Researcher: The target is dephospho-CoA kinase from Magnetobacterium.

Target sequence: MLIGLTGNFGTGKSTVLGLFRALGAVTVSADEIVHRLLGLDAIKETLVGVAGDILAQDGSIDKRKMAGVVFSDAGVRVRVEGIIHPHVMREIKQLHQRSGGSIVVAEIPLLFEGGFERDVDVTITVTSTPEAINQRLIQKGYSQEEAQRRLAAQMSDSKKVQVSNYVIDNSSTLDVLQRQVEAVFDKLTV

Starting minibinder: PPIFPPLIVLYVLLQDMDEEGFRELQEARKRYLERAKETLSAEELEELDRRFDAVFDQADENRR

Predicted structure:
Amino acid sequence: MLIGLTGNFGTGKSTVLGLFRALGAVTVSADEIVHRLLGLDAIKETLVGVAGDILAQDGSIDKRKMAGVVFSDAGVRVRVEGIIHPHVMREIKQLHQRSGGSIVVAEIPLLFEGGFERDVDVTITVTSTPEAINQRLIQKGYSQEEAQRRLAAQMSDSKKVQVSNYVIDNSSTLDVLQRQVEAVFDKLTV
Amino acid sequence: PPIFPPLIVLYVLLQDMDEEGFRELQEARKRYLERAKETLSAEELEELDRRFDAVFDQADENRR
Repeated sequence: MLIGLTGNFGTGKSTVLGLFRALGAVTVSADEIVHRLLGLDAIKETLVGVAGDILAQDGSIDKRKMAGVVFSDAGVRVRVEGIIHPHVMREIKQLHQRSGGSIVVAEIPLLFEGGFERDVDVTITVTSTPEAINQRLIQKGYSQEEAQRRLAAQMSDSKKVQVSNYVIDNSSTLDVLQRQVEAVFDKLTV
Repeated sequence: PPIFPPLIVLYVLLQDMDEEGFRELQEARKRYLERAKETLSAEELEELDRRFDAVFDQADENRR
């Protein structure tokens, strides 16, 4: 079973991923896969073909050049997605195969925004109260004003909760969070 | 469908960005949205802006 795990900023997605790993799930981060893909010569050559001058002098991807082209040109964005998305999903599915059909939990930033929900069996969204998110943002070095601004923008986007197969609430103690993760894991292993 | 970005790629690139680069791309985003008014409806612009907000905010969180 392949699970997609997502959540808005400040919800503690990495803690939930760690709890699934402790229960024996195989875990993977889609952003780590993308980072590795961008280092591969074959991928870089293909990306140059659709995006142009995106390499640094040492042959690595120049992050500012690439972000600039990808950000400002819708055609390039579509072509880059068409290259990267299938490679990400192929690697996740290969990991699932090597895991003997065990549970794989893929942390996928922007899962619904990027259309990745179509490629997984089950979706899980991590949520938190505004108060819990605010405290975590402060601990990460955001100012009070900055944290509040981000919370105001985020609270208008509740559709993820409505469309996810499971919701895990990270607003209380670690023990309460762990029991929720265990309950979901038990349902998915039956 | 043609306006929605490769969000995970942009997300990864922004994670590795220094503060100056991150601000420069925020400004480039504003310029792009202004140009996009010529071809996109008000609703499409709102959706595009919201998706860019999601990418930038989540990438910024993981830079810490």

Modeller: All structures and changes in binding described here are computed predictions, not measurements.

Researcher: What does leucine in place of the binder's Glu61 do?

Modeller: Predicted affinity is about unchanged, so the starting design remains the reference. In helix 3, the glutamate forms a salt bridge with target Lys140 and a hydrogen bond to the Gly10 backbone. Leucine loses these but rests against target Phe9, Tyr142 and Arg150, which may compensate.

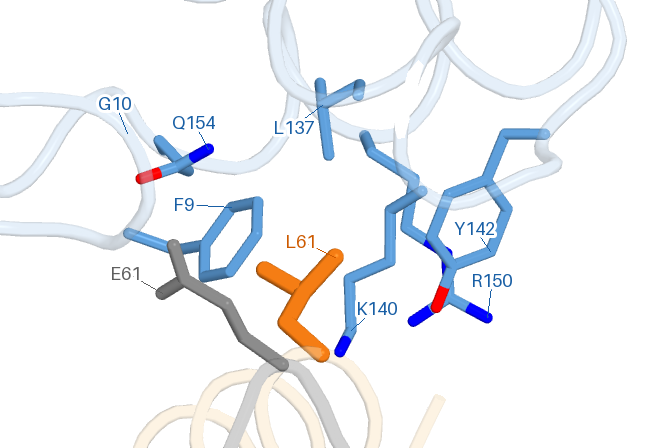
Leucine in place of Glu61 near target Phe9, Lys140 and Tyr142, with the old side chain gray, the new one orange and target residues blue. Each close-up shows one of several predicted models, with close polar atoms joined by dashes; the text follows the consensus of the predictions, so the two can differ.

Researcher: And alanine in place of Glu61?

Modeller: The modelled interaction holds level, and the reference stays. Alanine keeps only the contact with target Phe9, suggesting that the glutamate's polar bonds bring little net benefit in this design.

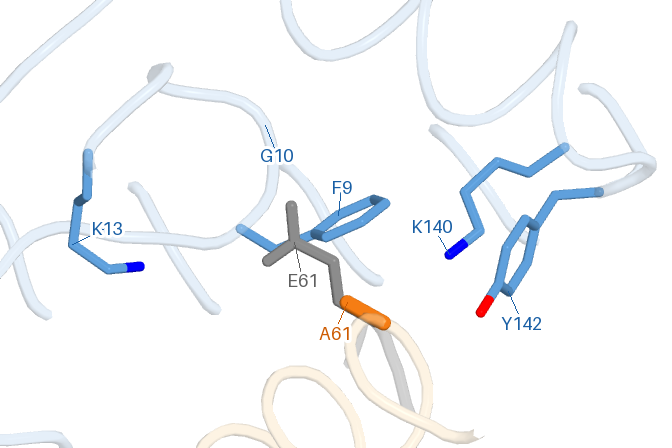
Alanine in place of Glu61, with target Phe9, Gly10 and Lys140.

Researcher: What about isoleucine in place of Ala54 and arginine in place of Asp57?

Modeller: Predicted affinity rises, and this design becomes the reference. Isoleucine reaches target Glu113, which alanine only grazed. Arginine gives up the aspartate's salt bridge with target Arg150 and merely brushes Ala153. Fuller packing at position 54 could explain the gain, but neither mutation is tested alone.

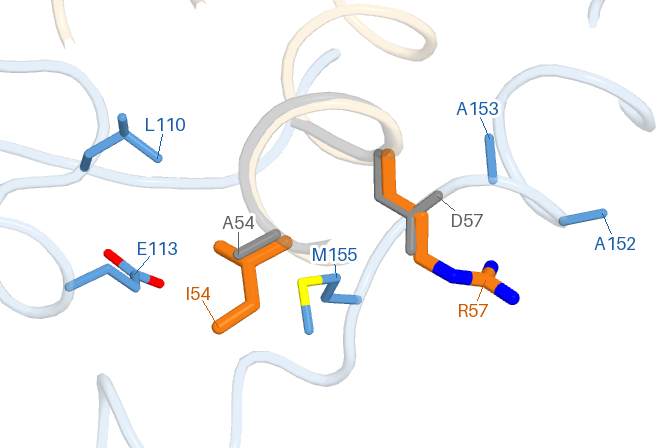
Arginine in place of Asp57 and isoleucine in place of Ala54 near target Glu113 and Ala153, with the old binder overlaid on the new pose.

Researcher: How does arginine in place of Pro5 fare?

Modeller: There is no clear predicted change, so proline stays. In the binder's opening loop, it lies against target Val78 and Glu81. Arginine makes a salt bridge with Glu81 and bonds to the target's Gly114 backbone, but also approaches target Arg118, whose like charge may cancel the benefit.

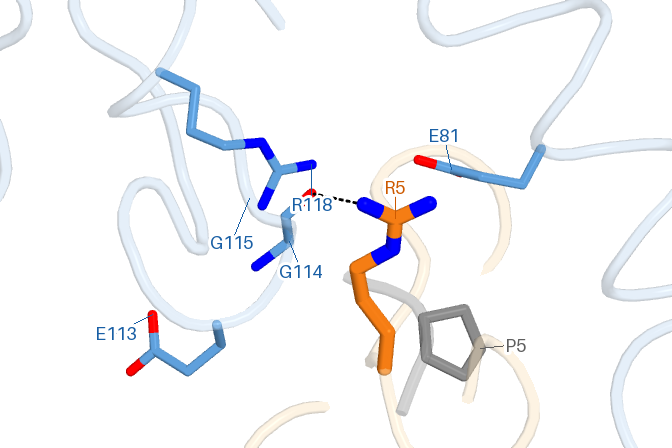
Arginine in place of Pro5 near target Glu81, Gly114 and Arg118, with the old binder overlaid on the new pose.

Researcher: And glutamate in place of both Leu7 and Arg63?

Modeller: That brings a large predicted loss, and neither is kept. Leu7 leans on target Arg77, whereas Glu7 hardly reaches target Glu81 and Leu110. Binder position 63 loses a marginal contact with target Arg150. An acid near Glu81 may be repelled, though the mutations' effects cannot be separated.

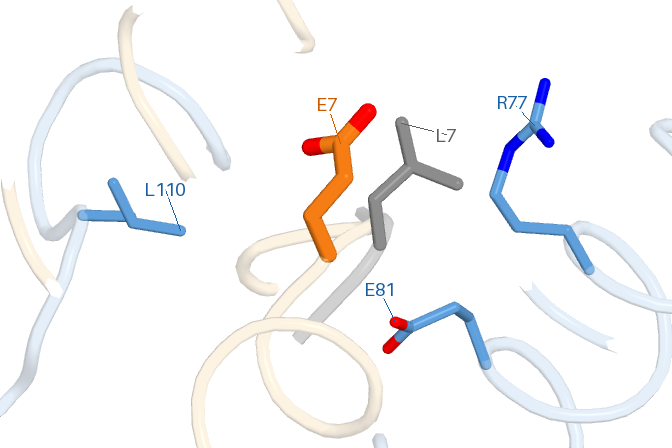
Glutamate in place of Leu7, with target Arg77, Glu81 and Leu110.

Researcher: What happens with glycine in place of Leu7, leucine in place of Met17 and alanine in place of Asn62?

Modeller: The modelled interaction gets stronger, making this the reference. Gly7 trades contact with target Arg77 for a backbone hydrogen bond to Glu81, while binder Phe4 settles against target Ala74 and Val78. Leu17 keeps methionine's contacts with target Lys63 and Arg64, and Ala62 lets go of target Phe9. Glycine's flexibility may help the loop seat itself, but the gain belongs to the set.

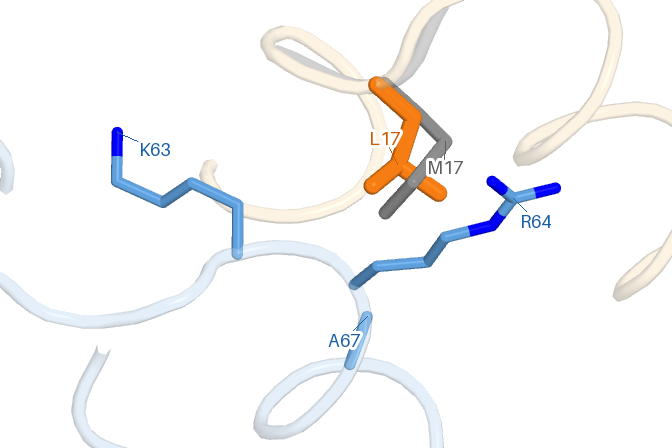
Leucine in place of Met17 near target Lys63, Arg64 and Ala67, with the old binder overlaid on the new pose.

Researcher: What of methionine in place of Val12, arginine in place of Glu24 and glutamine in place of the binder's Arg64?

Modeller: Predicted affinity hardly moves, and the reference stands. In helix 1, Met12 keeps target Val34 and His35 and exchanges Asp31 for Leu38. Arg24 turns a salt bridge with target Arg64 into a meeting of like charges, but binder Asp18 pairs with that target arginine, perhaps compensating. Gln64 only skims target Tyr142.

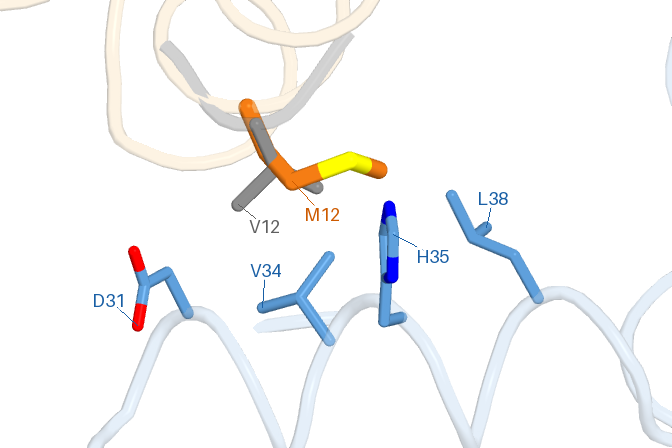
Methionine in place of Val12, with target Val34, His35 and Leu38.

Researcher: And glutamine in place of Leu13, leucine in place of Glu24 and tryptophan in place of Phe52?

Modeller: Predicted affinity falls sharply, and the design is dropped. It has no reliable modelled placement, so only the old contacts offer clues. Leu13 sits against target Lys63, Met66 and Ala67, Glu24 pairs with target Arg64, and Phe52 meets target Phe71. Added polarity in a nonpolar patch, a lost charge or a bulkier ring could each contribute.

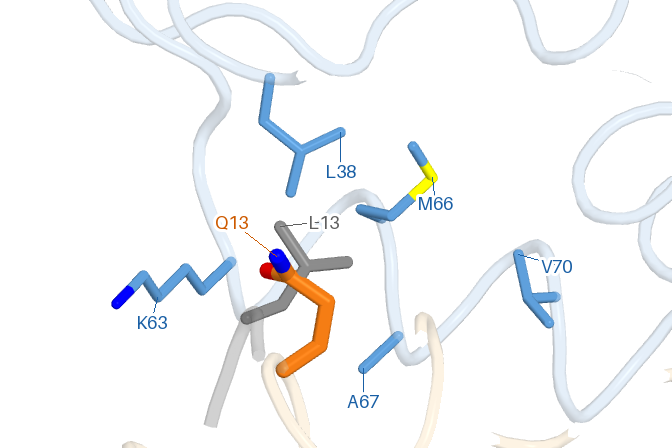
Glutamine in place of Leu13, with target Lys63, Met66 and Ala67.

Researcher: How about leucine in place of Gln15, asparagine in place of Tyr32 and proline in place of the binder's Arg64?

Modeller: This is a predicted gain, and all three carry forward. Leu15 loses a hydrogen bond to target Asp31. Asn32 keeps target Phe71 but loses tyrosine's bond to Arg77, and Pro64 just brushes target Lys140. Those contacts do not explain the gain. It may arise elsewhere, as target Asp157 acquires a salt bridge with binder Arg50 and a contact with Ile54.

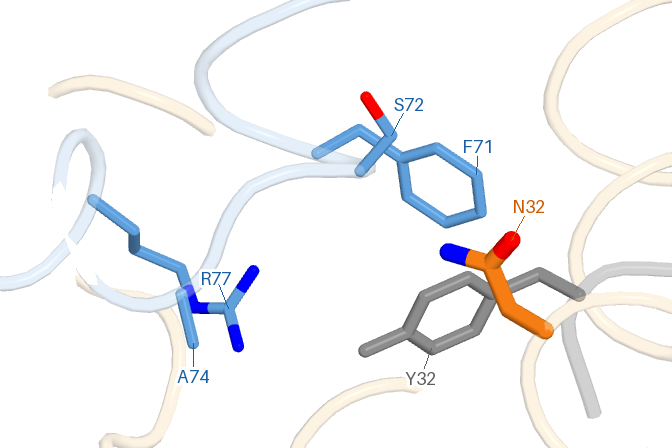
Asparagine in place of Tyr32, with target Phe71, Ser72 and Arg77.

Researcher: What follows from tyrosine in place of Leu17 and isoleucine in place of Glu61?

Modeller: The modelled interaction gets much weaker, so the reference stays. Tyr17 bonds to the backbone of target Arg64 but leaves Lys63. Ile61 loses the glutamate's salt bridge with target Arg150 and its backbone bonds to Lys140 and Tyr142. Binder Gly7 also loses its bond to target Glu81. Since position 61 tolerated leucine and alanine earlier, tyrosine's bulk or isoleucine's branching seems likelier to blame than lost charge alone.

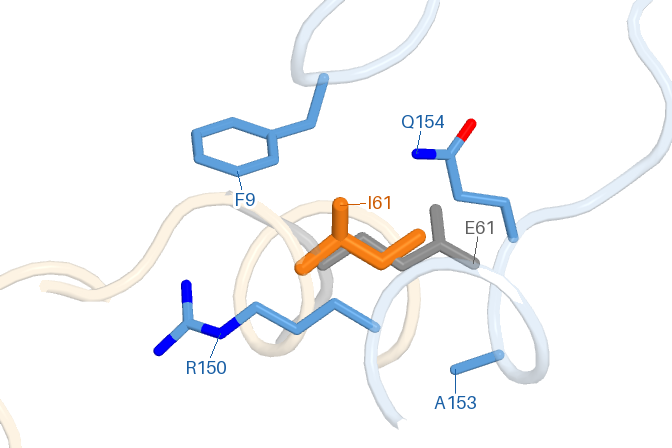
Isoleucine in place of Glu61 near target Phe9, Arg150 and Gln154, with the old binder overlaid on the new pose.

Researcher: And alanine in place of Arg57 with isoleucine in place of Ala62?

Modeller: The predicted loss is large, and both are discarded. In the reference, Arg57 now lies along target Arg150 and Ala153 and forms a salt bridge with Asp157. Alanine touches only target Phe9. Position 62 scarcely meets target Lys140 either way, so removing the arginine is the more plausible cause.

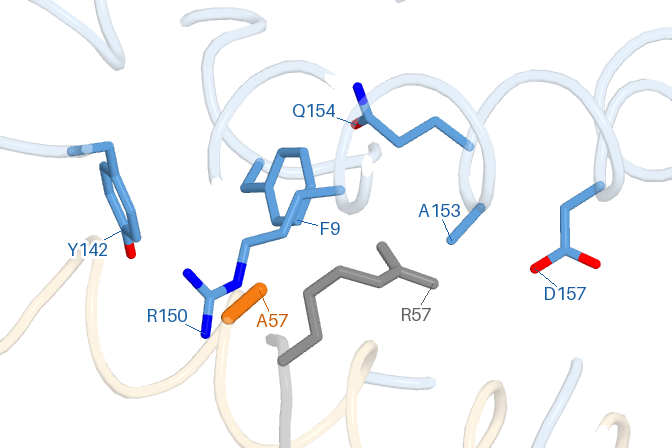
Alanine in place of Arg57, with target Phe9, Arg150 and Asp157.

Researcher: What does alanine in place of Leu25 do?

Modeller: Predicted affinity rises, giving a new reference. This helix 2 position keeps target Phe71 and releases Ala67. Meanwhile binder Pro5 gains contact with target Arg77, Val78 and Glu81 as binder Phe4 withdraws. The mutation stands alone, so it earns the credit, perhaps because a smaller side chain lets the binder settle more comfortably.

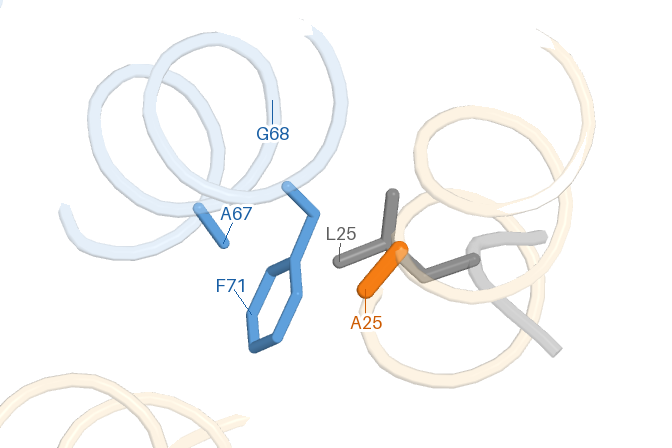
Alanine in place of Leu25, with target Ala67, Gly68 and Phe71.

Researcher: What about aspartate in place of both Glu24 and Ala28, with lysine in place of Ile54?

Modeller: Predicted affinity falls steeply, and none is kept. Asp24 loses the salt bridge with target Arg64. Asp28 takes it over, giving up alanine's fit against target Gly68, Phe71 and Ser72. Lys54 retains isoleucine's neighbours and adds a salt bridge with target Glu113. The new charge pairs may not repay the disturbed packing around Phe71, which binder Leu14 also leaves.

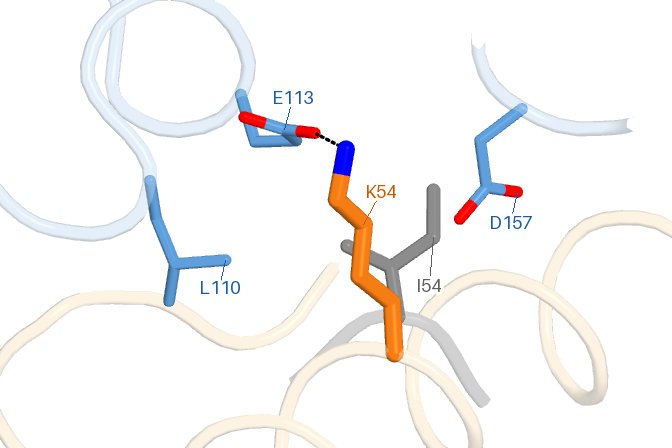
Lysine in place of Ile54, with target Leu110, Glu113 and Asp157.

Researcher: And serine in place of Pro5, leucine in place of Ile8 and tyrosine in place of Phe52?

Modeller: The modelled interaction is far weaker, leaving the reference as it is. Serine loses most of proline's contact with target Arg77, Val78 and Glu81. Leu8 adds target Ala30 and Val88 to its neighbours. Tyr52 bonds to target Arg77 and the Phe71 backbone, while binder Asn32 and Arg35 lose bonds to target Arg77 and Ser72, respectively. A looser loop or a competing hydroxyl could be responsible.

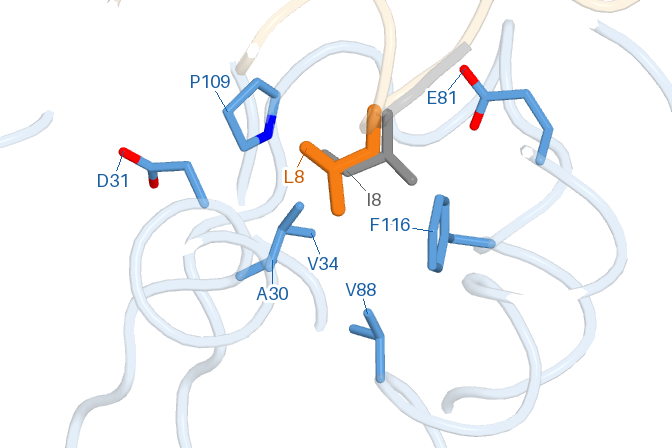
Leucine in place of Ile8, with target Ala30, Val34, Val88 and Phe116.

Researcher: How do asparagine in place of Pro6, methionine in place of Ile8 and alanine in place of Glu61 fare?

Modeller: Predicted affinity stays about level, so the reference is retained. Asn6 leaves target His85 but bonds through its backbone to Glu81. Met8 still contacts target Val34 and Phe116, swapping Pro109 for Val88. Ala61 replaces a salt bridge to target Arg150 with a backbone bond. These exchanges appear to balance.

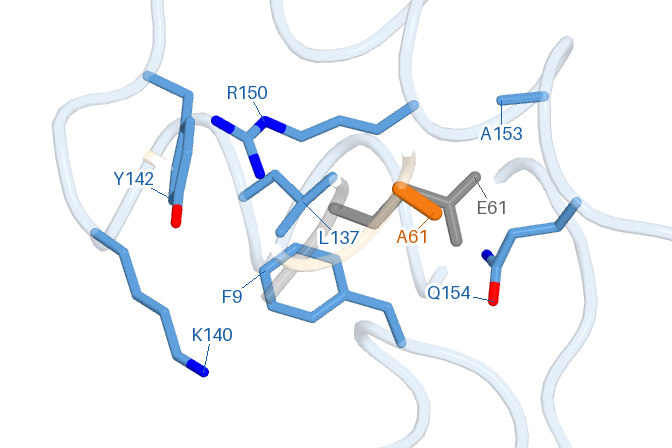
Alanine in place of Glu61, with target Tyr142, Arg150 and Gln154.

Researcher: And asparagine in place of Arg31, threonine in place of Ala62 and lysine in place of Pro64?

Modeller: The modelled interaction is essentially the same, and they are not adopted. Position 31 loses a glancing contact with target Ser72, while positions 62 and 64 remain at the fringe of target Lys140. They probably sit too far out to matter much.

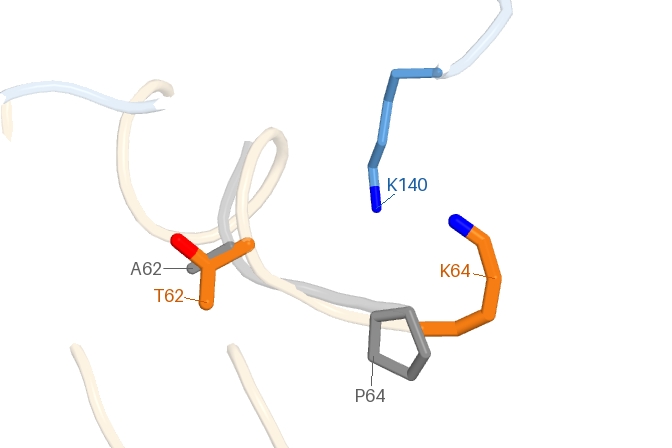
Lysine in place of Pro64 and threonine in place of Ala62, with target Lys140.

Researcher: Which design is best overall?

Modeller: The reference that introduces alanine in place of Leu25, with predicted affinity far above the start. It also carries Gly7, Leu15, Leu17, Asn32, Ile54, Arg57, Ala62 and Pro64.

Its sequence: PPIFPPGIVLYVLLLDLDEEGFREAQEARKRNLERAKETLSAEELEELDRRFDIVFRQADEARP

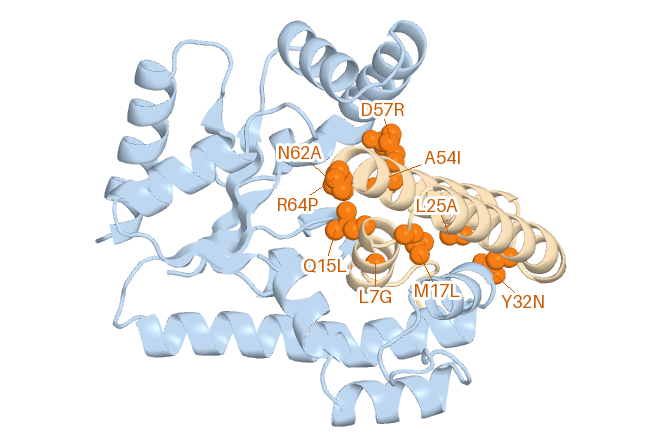
The final complex, with the target pale blue, the binder pale orange and side chains that differ from the start as orange spheres.

Researcher: So what does this target want from a binder?

Modeller: The predictions favor nonpolar side chains at binder positions 8 to 14, covering target Val34, Met66, Phe71, Ile84 and Phe116. The binder backbone from Gly7 to Leu10 bonds to target Glu81, with Pro5 alongside. Around target Phe71, the favored binder pairs small residues, Ala25 and Ala28, with aromatic Phe52 and Phe56.

Complementary charges complete the modelled interface: binder Glu20 and Glu24 face target Arg64, binder Asp60 faces target Arg150, and binder Arg57 faces target Asp157, which Ile54 also touches. Binder positions 31, 62 and 64 look permissive, and position 61 need not be charged.

The predictions argue against acids at positions 7 and 28, polarity at 13, a larger ring at 52, serine at 5, alanine at 57, and Tyr17 combined with Ile61. Each warning comes from mutations made together, so individual blame remains uncertain.